# Fitting a minibinder to a PTS fructose IIA component

The target, a PTS system fructose subfamily IIA component from Sebaldella, poses a problem of mixed chemistry. Its largely helical site sets greasy side chains beside several glutamates. A binder has to cover the hydrocarbon without stranding those charges away from water or a polar partner.

Target sequence: MLGIILASHGDLVYGLRDTYSMVAGDLPENIKIISLRRDSDADTFKKEFHELVNGFRDISGLVVLTDLEGGTPYNTACTYFYDPEFKTETEVISGVNFPMLLEALESSESGLNAAGAAENIMNTARESIKKAGAVLEEDDEF

Starting binder, 80 residues: SPPKPMNGPQMQILIFIRMKIEKHQKGPSTAGGVRFLMRQVHNLADYLSKEEFDDLMSQLEKLLPRAEAAEAAADADDDN

The predicted pose of the binder on its target:
């Protein structure tokens, strides 16, 4: 099973959790949530992030979904992605939206490795963004 | 009795379920993924007509044995 971290500035990821709860109740235990609060700093965020990572049990990979590329949540997650001493396969993706959360949940239970999950999450993220007035057929992606 | 009206997030989950069923039909499939989708259909049960519910579950039930067989073959190969 993959471990999933939702990480953002402010309440964005808690909004994703709240939206999910309107349908399915609580997120499963392999999904962890963290935010950088206005009244907190990067060092505190890094410590809390590290505690979340160490709190996972028996995960085959780690996928981190973040709000903003280059923000503190993203950069903190990337320290794990680039760390040769961190043995858990890790992927970090920015621009999180609700369909990406759904894809991460399915992928986490699918026996996929982190790279396979990240590929699926990226595809779903792109396919989920629609402009009003788009063509009604299934191939309007272009 | 008729199904309850869906809210926006419920509709988004239904859209996701339909998209993923198609992807599992046309490409790689996993039993864990299929079971996840079945749970999401059950979470929407009060918001789907019986016909819609039965159709979604029928499609997923057809996918599950194939995905389980593929996983069993892959696990046998990983025992090296």
């Amino acid at each position: 099973m993959l471990g999933i971290i939702l990480a953002s500035h402010g309440d964005l990821v808690y909004g994703l959790r709240d939206t999910y709860s309107m349908v399915a109740g609580d997120l499963p235990e392999n999904i962890k949530i963290i935010s950088l609060r206005r009244d907190s700093d990067a060092d505190t965020f890094k410590k809390e992030f590290h505690e979340l990572v160490n709190g996972f049990r028996d995960i085959s990979g780690l996928v981190v979904l973040t709000d903003l590329e280059g923000g503190t949540p993203y950069n903190t997650a990337c320290t794990y992605f680039y760390d040769p001493e961190f043995k858990t396969e890790t992927e970090v993706i920015s621009g999180v939206n609700f369909p990406m959360l759904l894809e991460a949940l399915e992928s986490s239970e699918s026996g996929l490795n982190a790279a396979g999950a990240a590929e699926n999450i990226m595809n779903t993220a792109r396919e989920s963004i629609k402009k009003a007035g788009a063509v009604l057929e299934e191939d309007d992606e272009f | 009795s008729p199904p309850k009206p869906m809210n926006g997030p419920q509709m988004q989950i239904l859209i996701f379920i339909r998209m993923k069923i198609e992807k599992h039909q046309k490409g790689p499939s996993t039993a864990g993924g299929v079971r996840f989708l079945m749970r999401q259909v059950h979470n929407l049960a009060d918001y789907l007509s019986k016909e819609e519910f039965d159709d979604l579950m029928s499609q997923l039930e057809k996918l599950l044995p194939r995905a389980e067989a593929a996983e069993a073959a892959a696990d046998a190969d990983d025992d090296n």

All structures and binding effects here are computed predictions, with no experimental measurements behind them. Each mutant is built on the running best and compared with it, and only improvements carry forward. Residues belong to the binder unless labelled as the target's.

## K20F

What happens when a first-helix lysine becomes phenylalanine?

Result: The substitution is predicted to weaken binding sharply. K20 forms salt bridges with target E103 and E106, whereas the mutant has no reliable docked structure. An uncharged ring probably cannot compensate those acids.

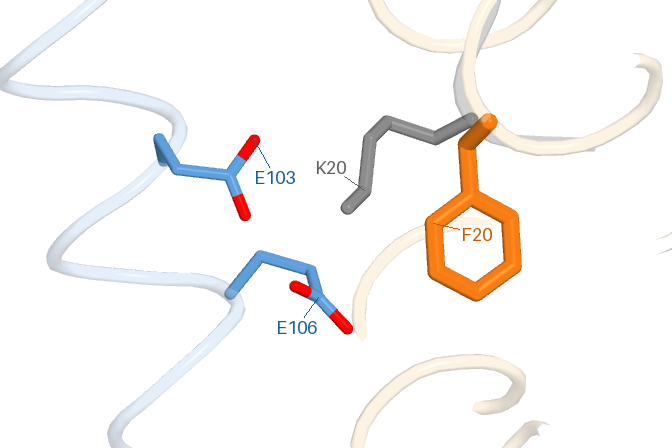
K20F beside target E103 and E106, with the old side chain gray, the new one orange and target residues blue. Here and below, any dashes link polar atoms that lie close in one sampled model; some don't hold up in repeat predictions, and the text doesn't count them.

## F36W

How does a larger ring fare in the second helix?

Result: Tryptophan is predicted to strengthen binding, and it joins the running best. F36 rests against target L105 and E106, and W36 extends that coverage to E109. The broader indole plausibly suits both the leucine and the glutamates' hydrocarbon stems.

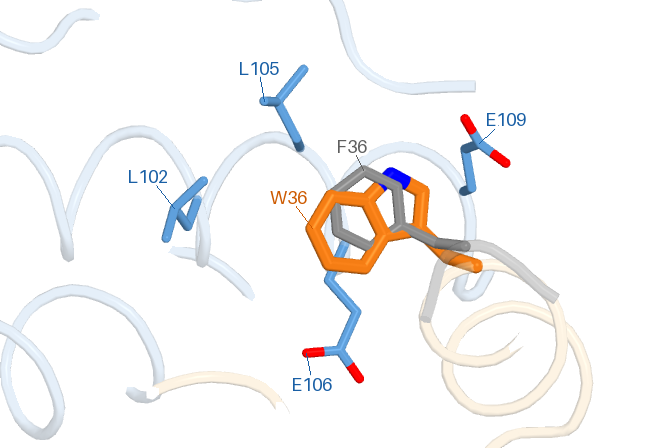
F36W with target L102, L105, E106 and E109.

## K23Y + L37F

What about new aromatics in both the first and second helices?

Result: Predicted binding weakens greatly. K23 pairs with target E127 and L37 grazes target E106, but the mutant cannot be placed with confidence. Lost charge or added bulk could be responsible.

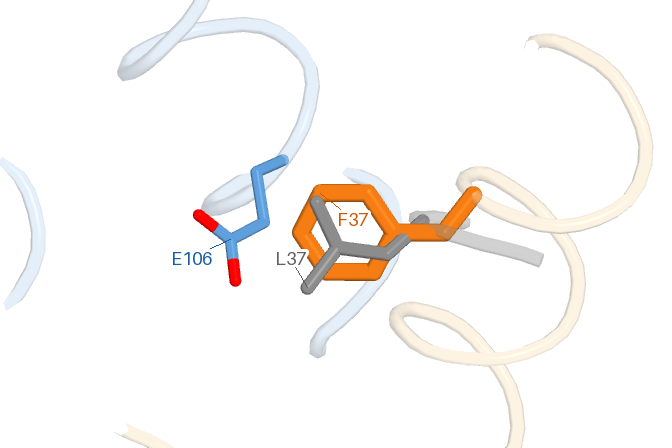
L37F near target E106.

## F16W

What does tryptophan do at position 16?

Result: It is predicted to weaken binding. W16 keeps phenylalanine's contacts with target L102 and E103 and adds P99 and T124, but K20 no longer lies snugly against target E103. The larger ring may gain surface at its neighbor's expense.

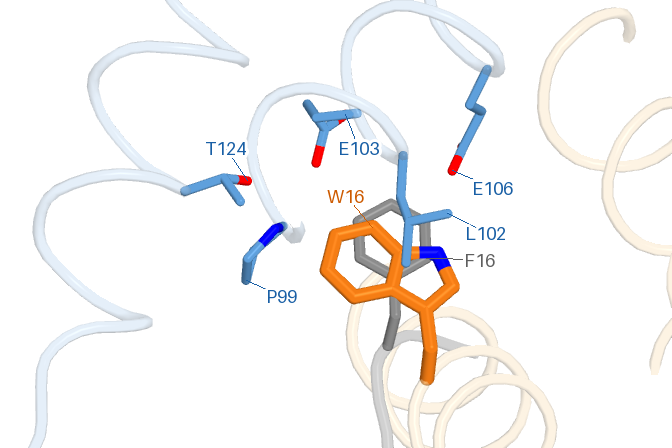
F16W among target P99, L102, E103, E106 and T124.

## Q12I + D55T + E71H

How does isoleucine at 12 fare alongside two third-helix substitutions?

Result: Modelled binding weakens. I12 meets target F98 as glutamine does, position 55 stays off the interface, and H71 loses a faint touch on target S110. These small differences leave the decline unexplained.

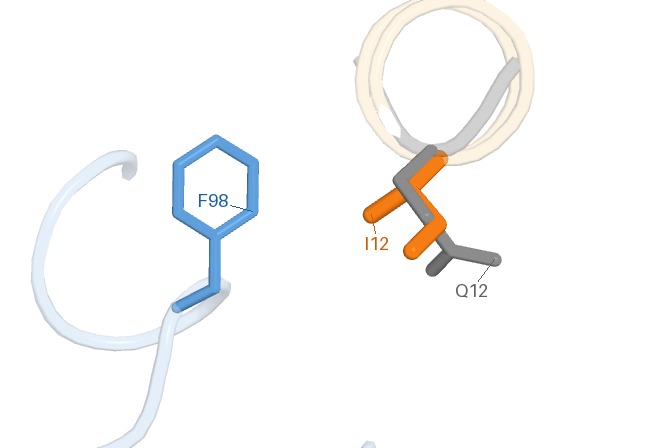
Q12I next to target F98.

## Q12R + L44E + Q59R

What follows from adding a charge to each helix?

Result: The trio is predicted to weaken binding severely, leaving no dependable model of the complex. Beforehand, Q12 contacts target F98, L44 skims target V23, and Q59 has no lasting partner. Charges near hydrophobic surface may be costly, though no substitution is isolated.

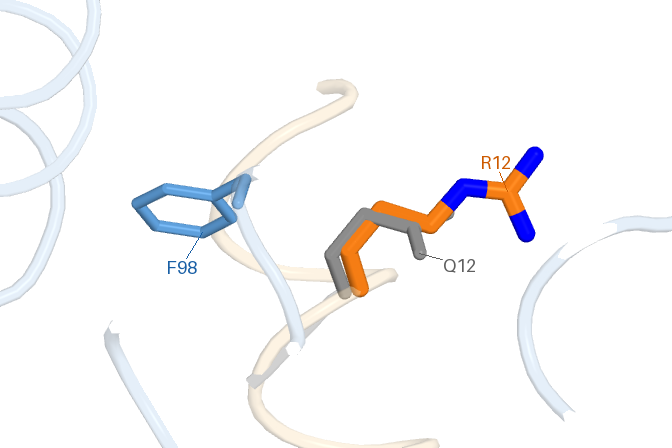
Q12R by target F98.

## I13V + G33S

What if position 13 shrinks while 33 grows?

Result: The pair is predicted to strengthen binding and is carried forward. V13 keeps isoleucine's hydrophobic contacts with target V23 and L102. S33 settles against target E106, giving up glycine's backbone hydrogen bond to target S110, while T30 shifts its hydrogen bond to that serine's backbone. Either substitution could drive the gain.

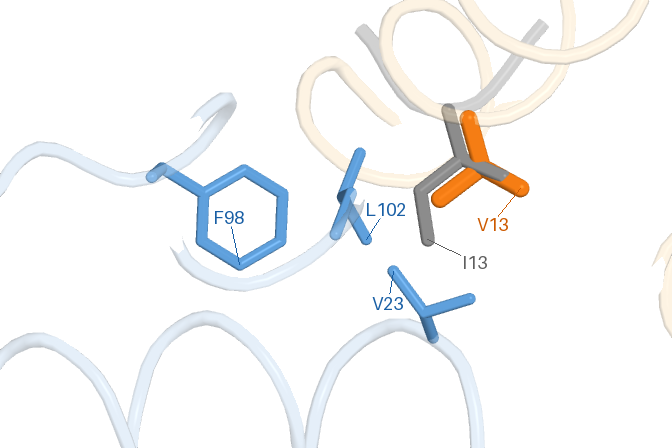
I13V with target V23, F98 and L102.

## F16Y

Does a hydroxyl on ring 16 make a difference?

Result: Predicted binding is essentially unchanged, so F16 stays. Tyrosine still touches target L102 and E103 and adds hydrogen bonds to E103 and E106. S33 also bonds to target E106, but K20 loses close packing there. The new bonds may merely repay that loss and the cost of displacing water.

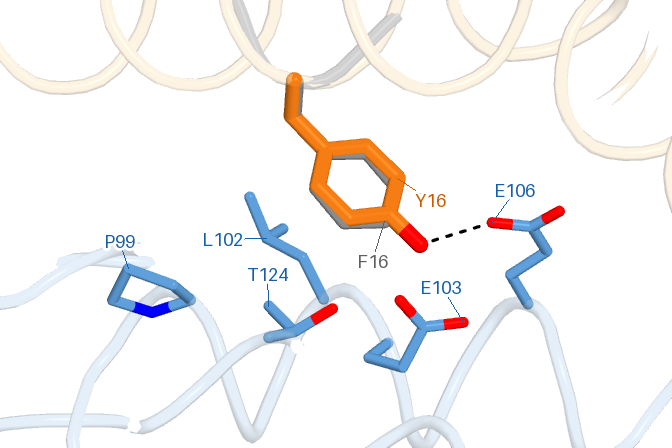
F16Y among target P99, L102, E103, E106 and T124.

## Q10R + V13I

How does arginine at 10 combine with isoleucine's return to 13?

Result: Together they are predicted to weaken binding. Both positions keep their contacts, 10 with target V23 and 13 with target V23 and L102. R10 gains a hydrogen bond to the backbone of target M22 while N7 loses its own, suggesting an exchange with little benefit.

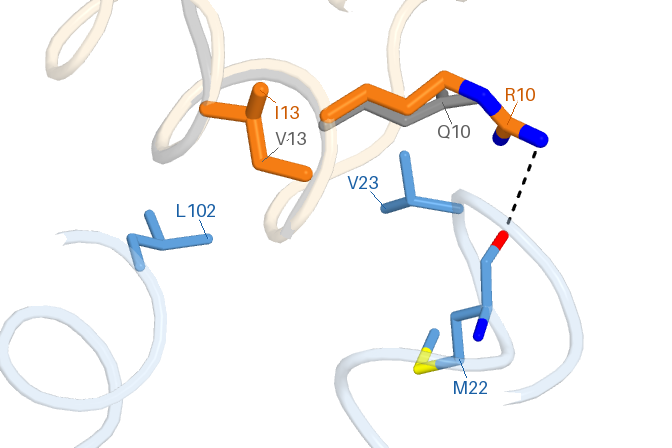
Q10R + V13I near target M22, V23 and L102.

## P9E + M19Q + R39K

What comes of two polar replacements and a swap of positive residues?

Result: The computed binding is much weaker. E9 keeps proline's contacts with target T19 and M22, but N7 loses its bond to the latter's backbone. Q19 drops methionine's slight contact with target T124 and E127. K39 fails to reproduce arginine's salt bridge to target E109, hinting that reach matters as well as charge.

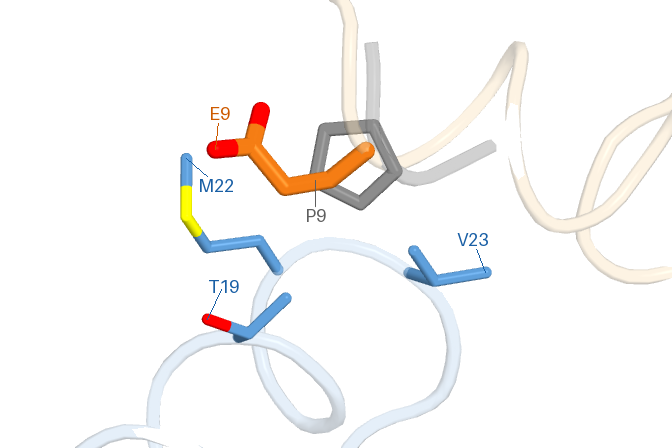
P9E beside target T19, M22 and V23.

## F16H + E22R + N43Q

How does histidine at 16 fare with substitutions at 22 and 43?

Result: This mutant is predicted to strengthen binding and becomes the running best. H16 retains contact with target L102 and E103 while hydrogen bonding to E106, so a compact polar ring may suit this boundary. Position 22, previously unengaged, bonds to the backbone of target E141, and the longer Q43 closes on target A24.

Elsewhere, P9 reaches target F98, and S33 gains a hydrogen bond to target E106 as H24 loses one. The three substitutions share the credit.

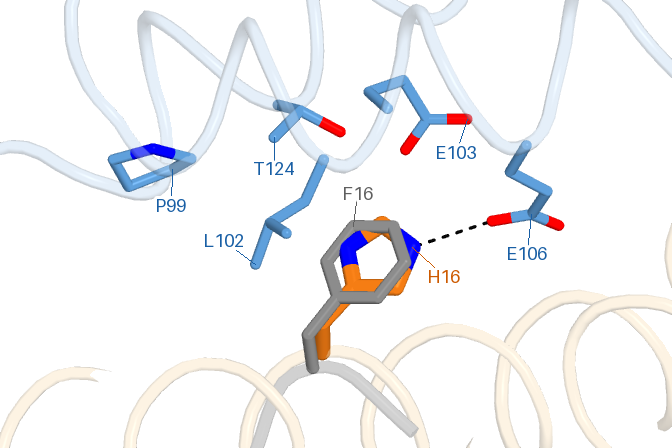
F16H among target P99, L102, E103, E106 and T124.

## H24F + K50E

What do a nonpolar ring at 24 and a charge reversal at 50 bring?

Result: Binding is predicted to strengthen, and both are kept. F24 only brushes target E106, like the histidine before it, and position 50 stays clear of the target. L37 even loses contact with target E106, so the contacts do not explain the gain.

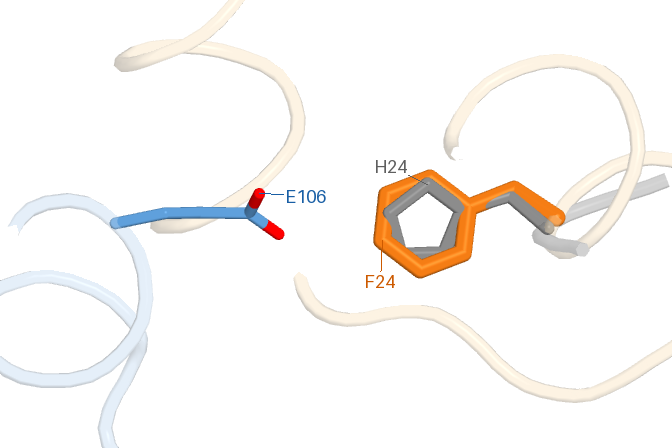
H24F near target E106.

## Q10L + F24K + G32H

What happens when leucine, lysine and histidine arrive together?

Result: They are predicted to weaken binding substantially. L10 preserves contact with target V23, K24 forms a salt bridge to target E106, H32 presses closer to target S110, and L37 regains target E106. However, S33 loses packing against target E106 and Q43 against target A24, perhaps because the second helix is seated differently.

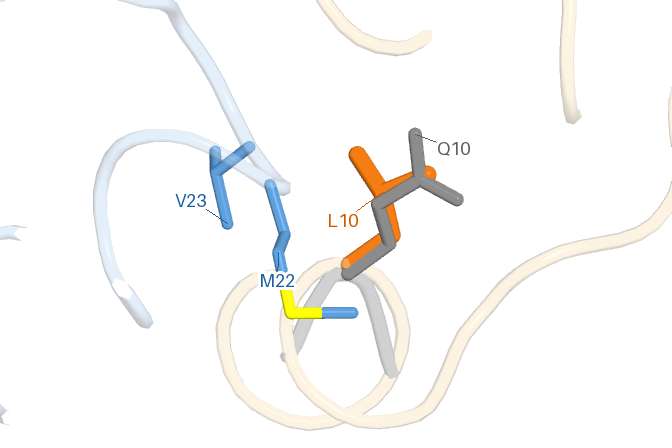
Q10L beside target M22 and V23.

## K23F + Q43W

How do aromatics fare at 23 and 43?

Result: Expected binding weakens markedly. K23's salt bridge to target E127 and Q43's contact with target A24 both vanish, and neither ring finds a steady partner. As with K23Y, losing the charge is a plausible cause, but another substitution clouds the comparison.

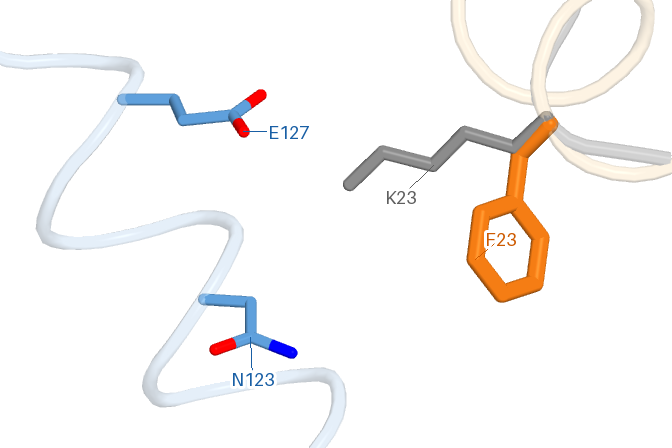
K23F near target N123 and E127.

## Q10N + Q12H

What if two first-helix glutamines become other polar residues?

Result: The prediction is for far weaker binding. The shorter N10 only skims target M22 and V23, loosening glutamine's hold on the valine. H12 keeps target P99 but loses F98, as does P9. Poorer coverage of this hydrophobic patch is a likely reason.

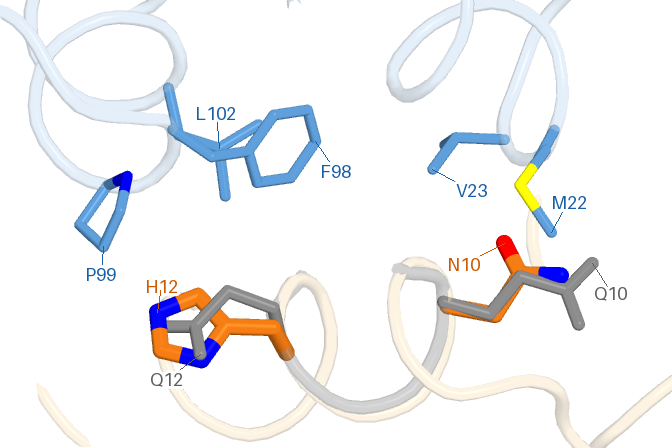
Q10N + Q12H with target M22, V23, F98, P99 and L102.

## Q12M + H16N + R39Q

What about methionine at 12 with amides at 16 and 39?

Result: This combination is predicted to weaken binding drastically, and no trustworthy complex emerges. It alters Q12 against target F98 and P99, removes the H16 ring beside target L102, E103 and E106, and eliminates R39's charge opposite target E109. Any of these could matter.

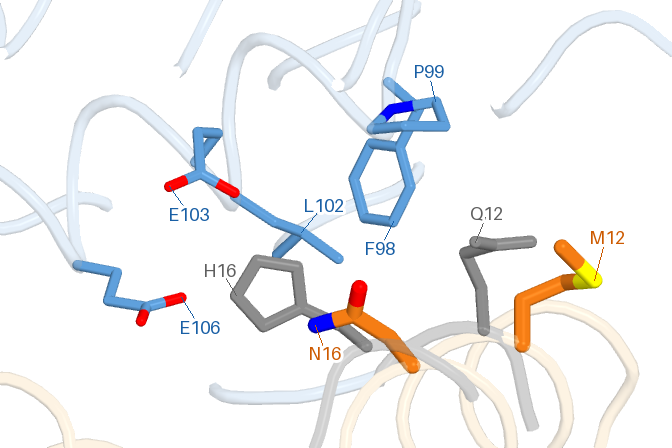
Q12M + H16N with target F98, P99, L102, E103 and E106.

## What this target wants

The best design carries I13V + F16H + E22R + H24F + G33S + F36W + N43Q + K50E. It is predicted to bind far more strongly than the start, with a confidently modelled interface.

Final sequence: SPPKPMNGPQMQVLIHIRMKIRKFQKGPSTAGSVRWLMRQVHQLADYLSEEEFDDLMSQLEKLLPRAEAAEAAADADDDN

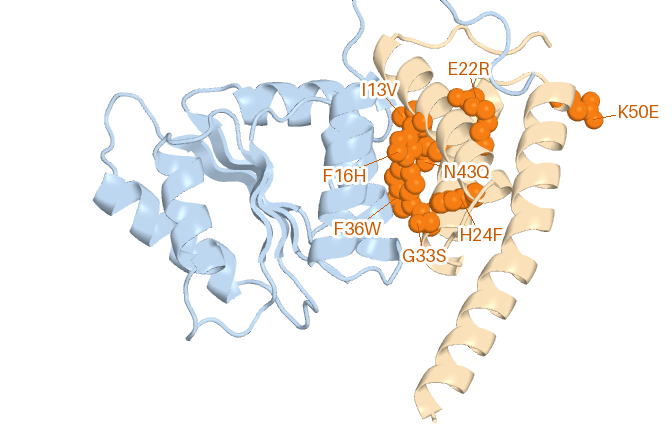
The final complex, with the target pale blue, the binder pale orange and side chains that differ from the start as orange spheres.

The predictions favor close coverage of the hydrophobic patch formed by target M22, V23, F98, P99 and L102. Binder P9, Q10, Q12 and V13 supply it with modest, uncharged side chains, while Q43 meets target A24. Position 36 benefits from a broad ring over target L105, E106 and E109. Position 16 appears to suit a smaller one: histidine belongs to an improved mutant, tyrosine matches phenylalanine, and tryptophan does worse.

For the acids, the predictions favor positive partners: K20 for target E103 and E106, K23 for target E127, and R39 for target E109. H16 and S33 add hydrogen bonds to target E106, while N7 and T30 bond to the backbones of target M22 and S110.

The models argue against aromatics at 20 or 23 and against replacing Q10, Q12 or R39, although among these only K20F is tested alone. They also caution against adding a contact that disturbs its neighbors.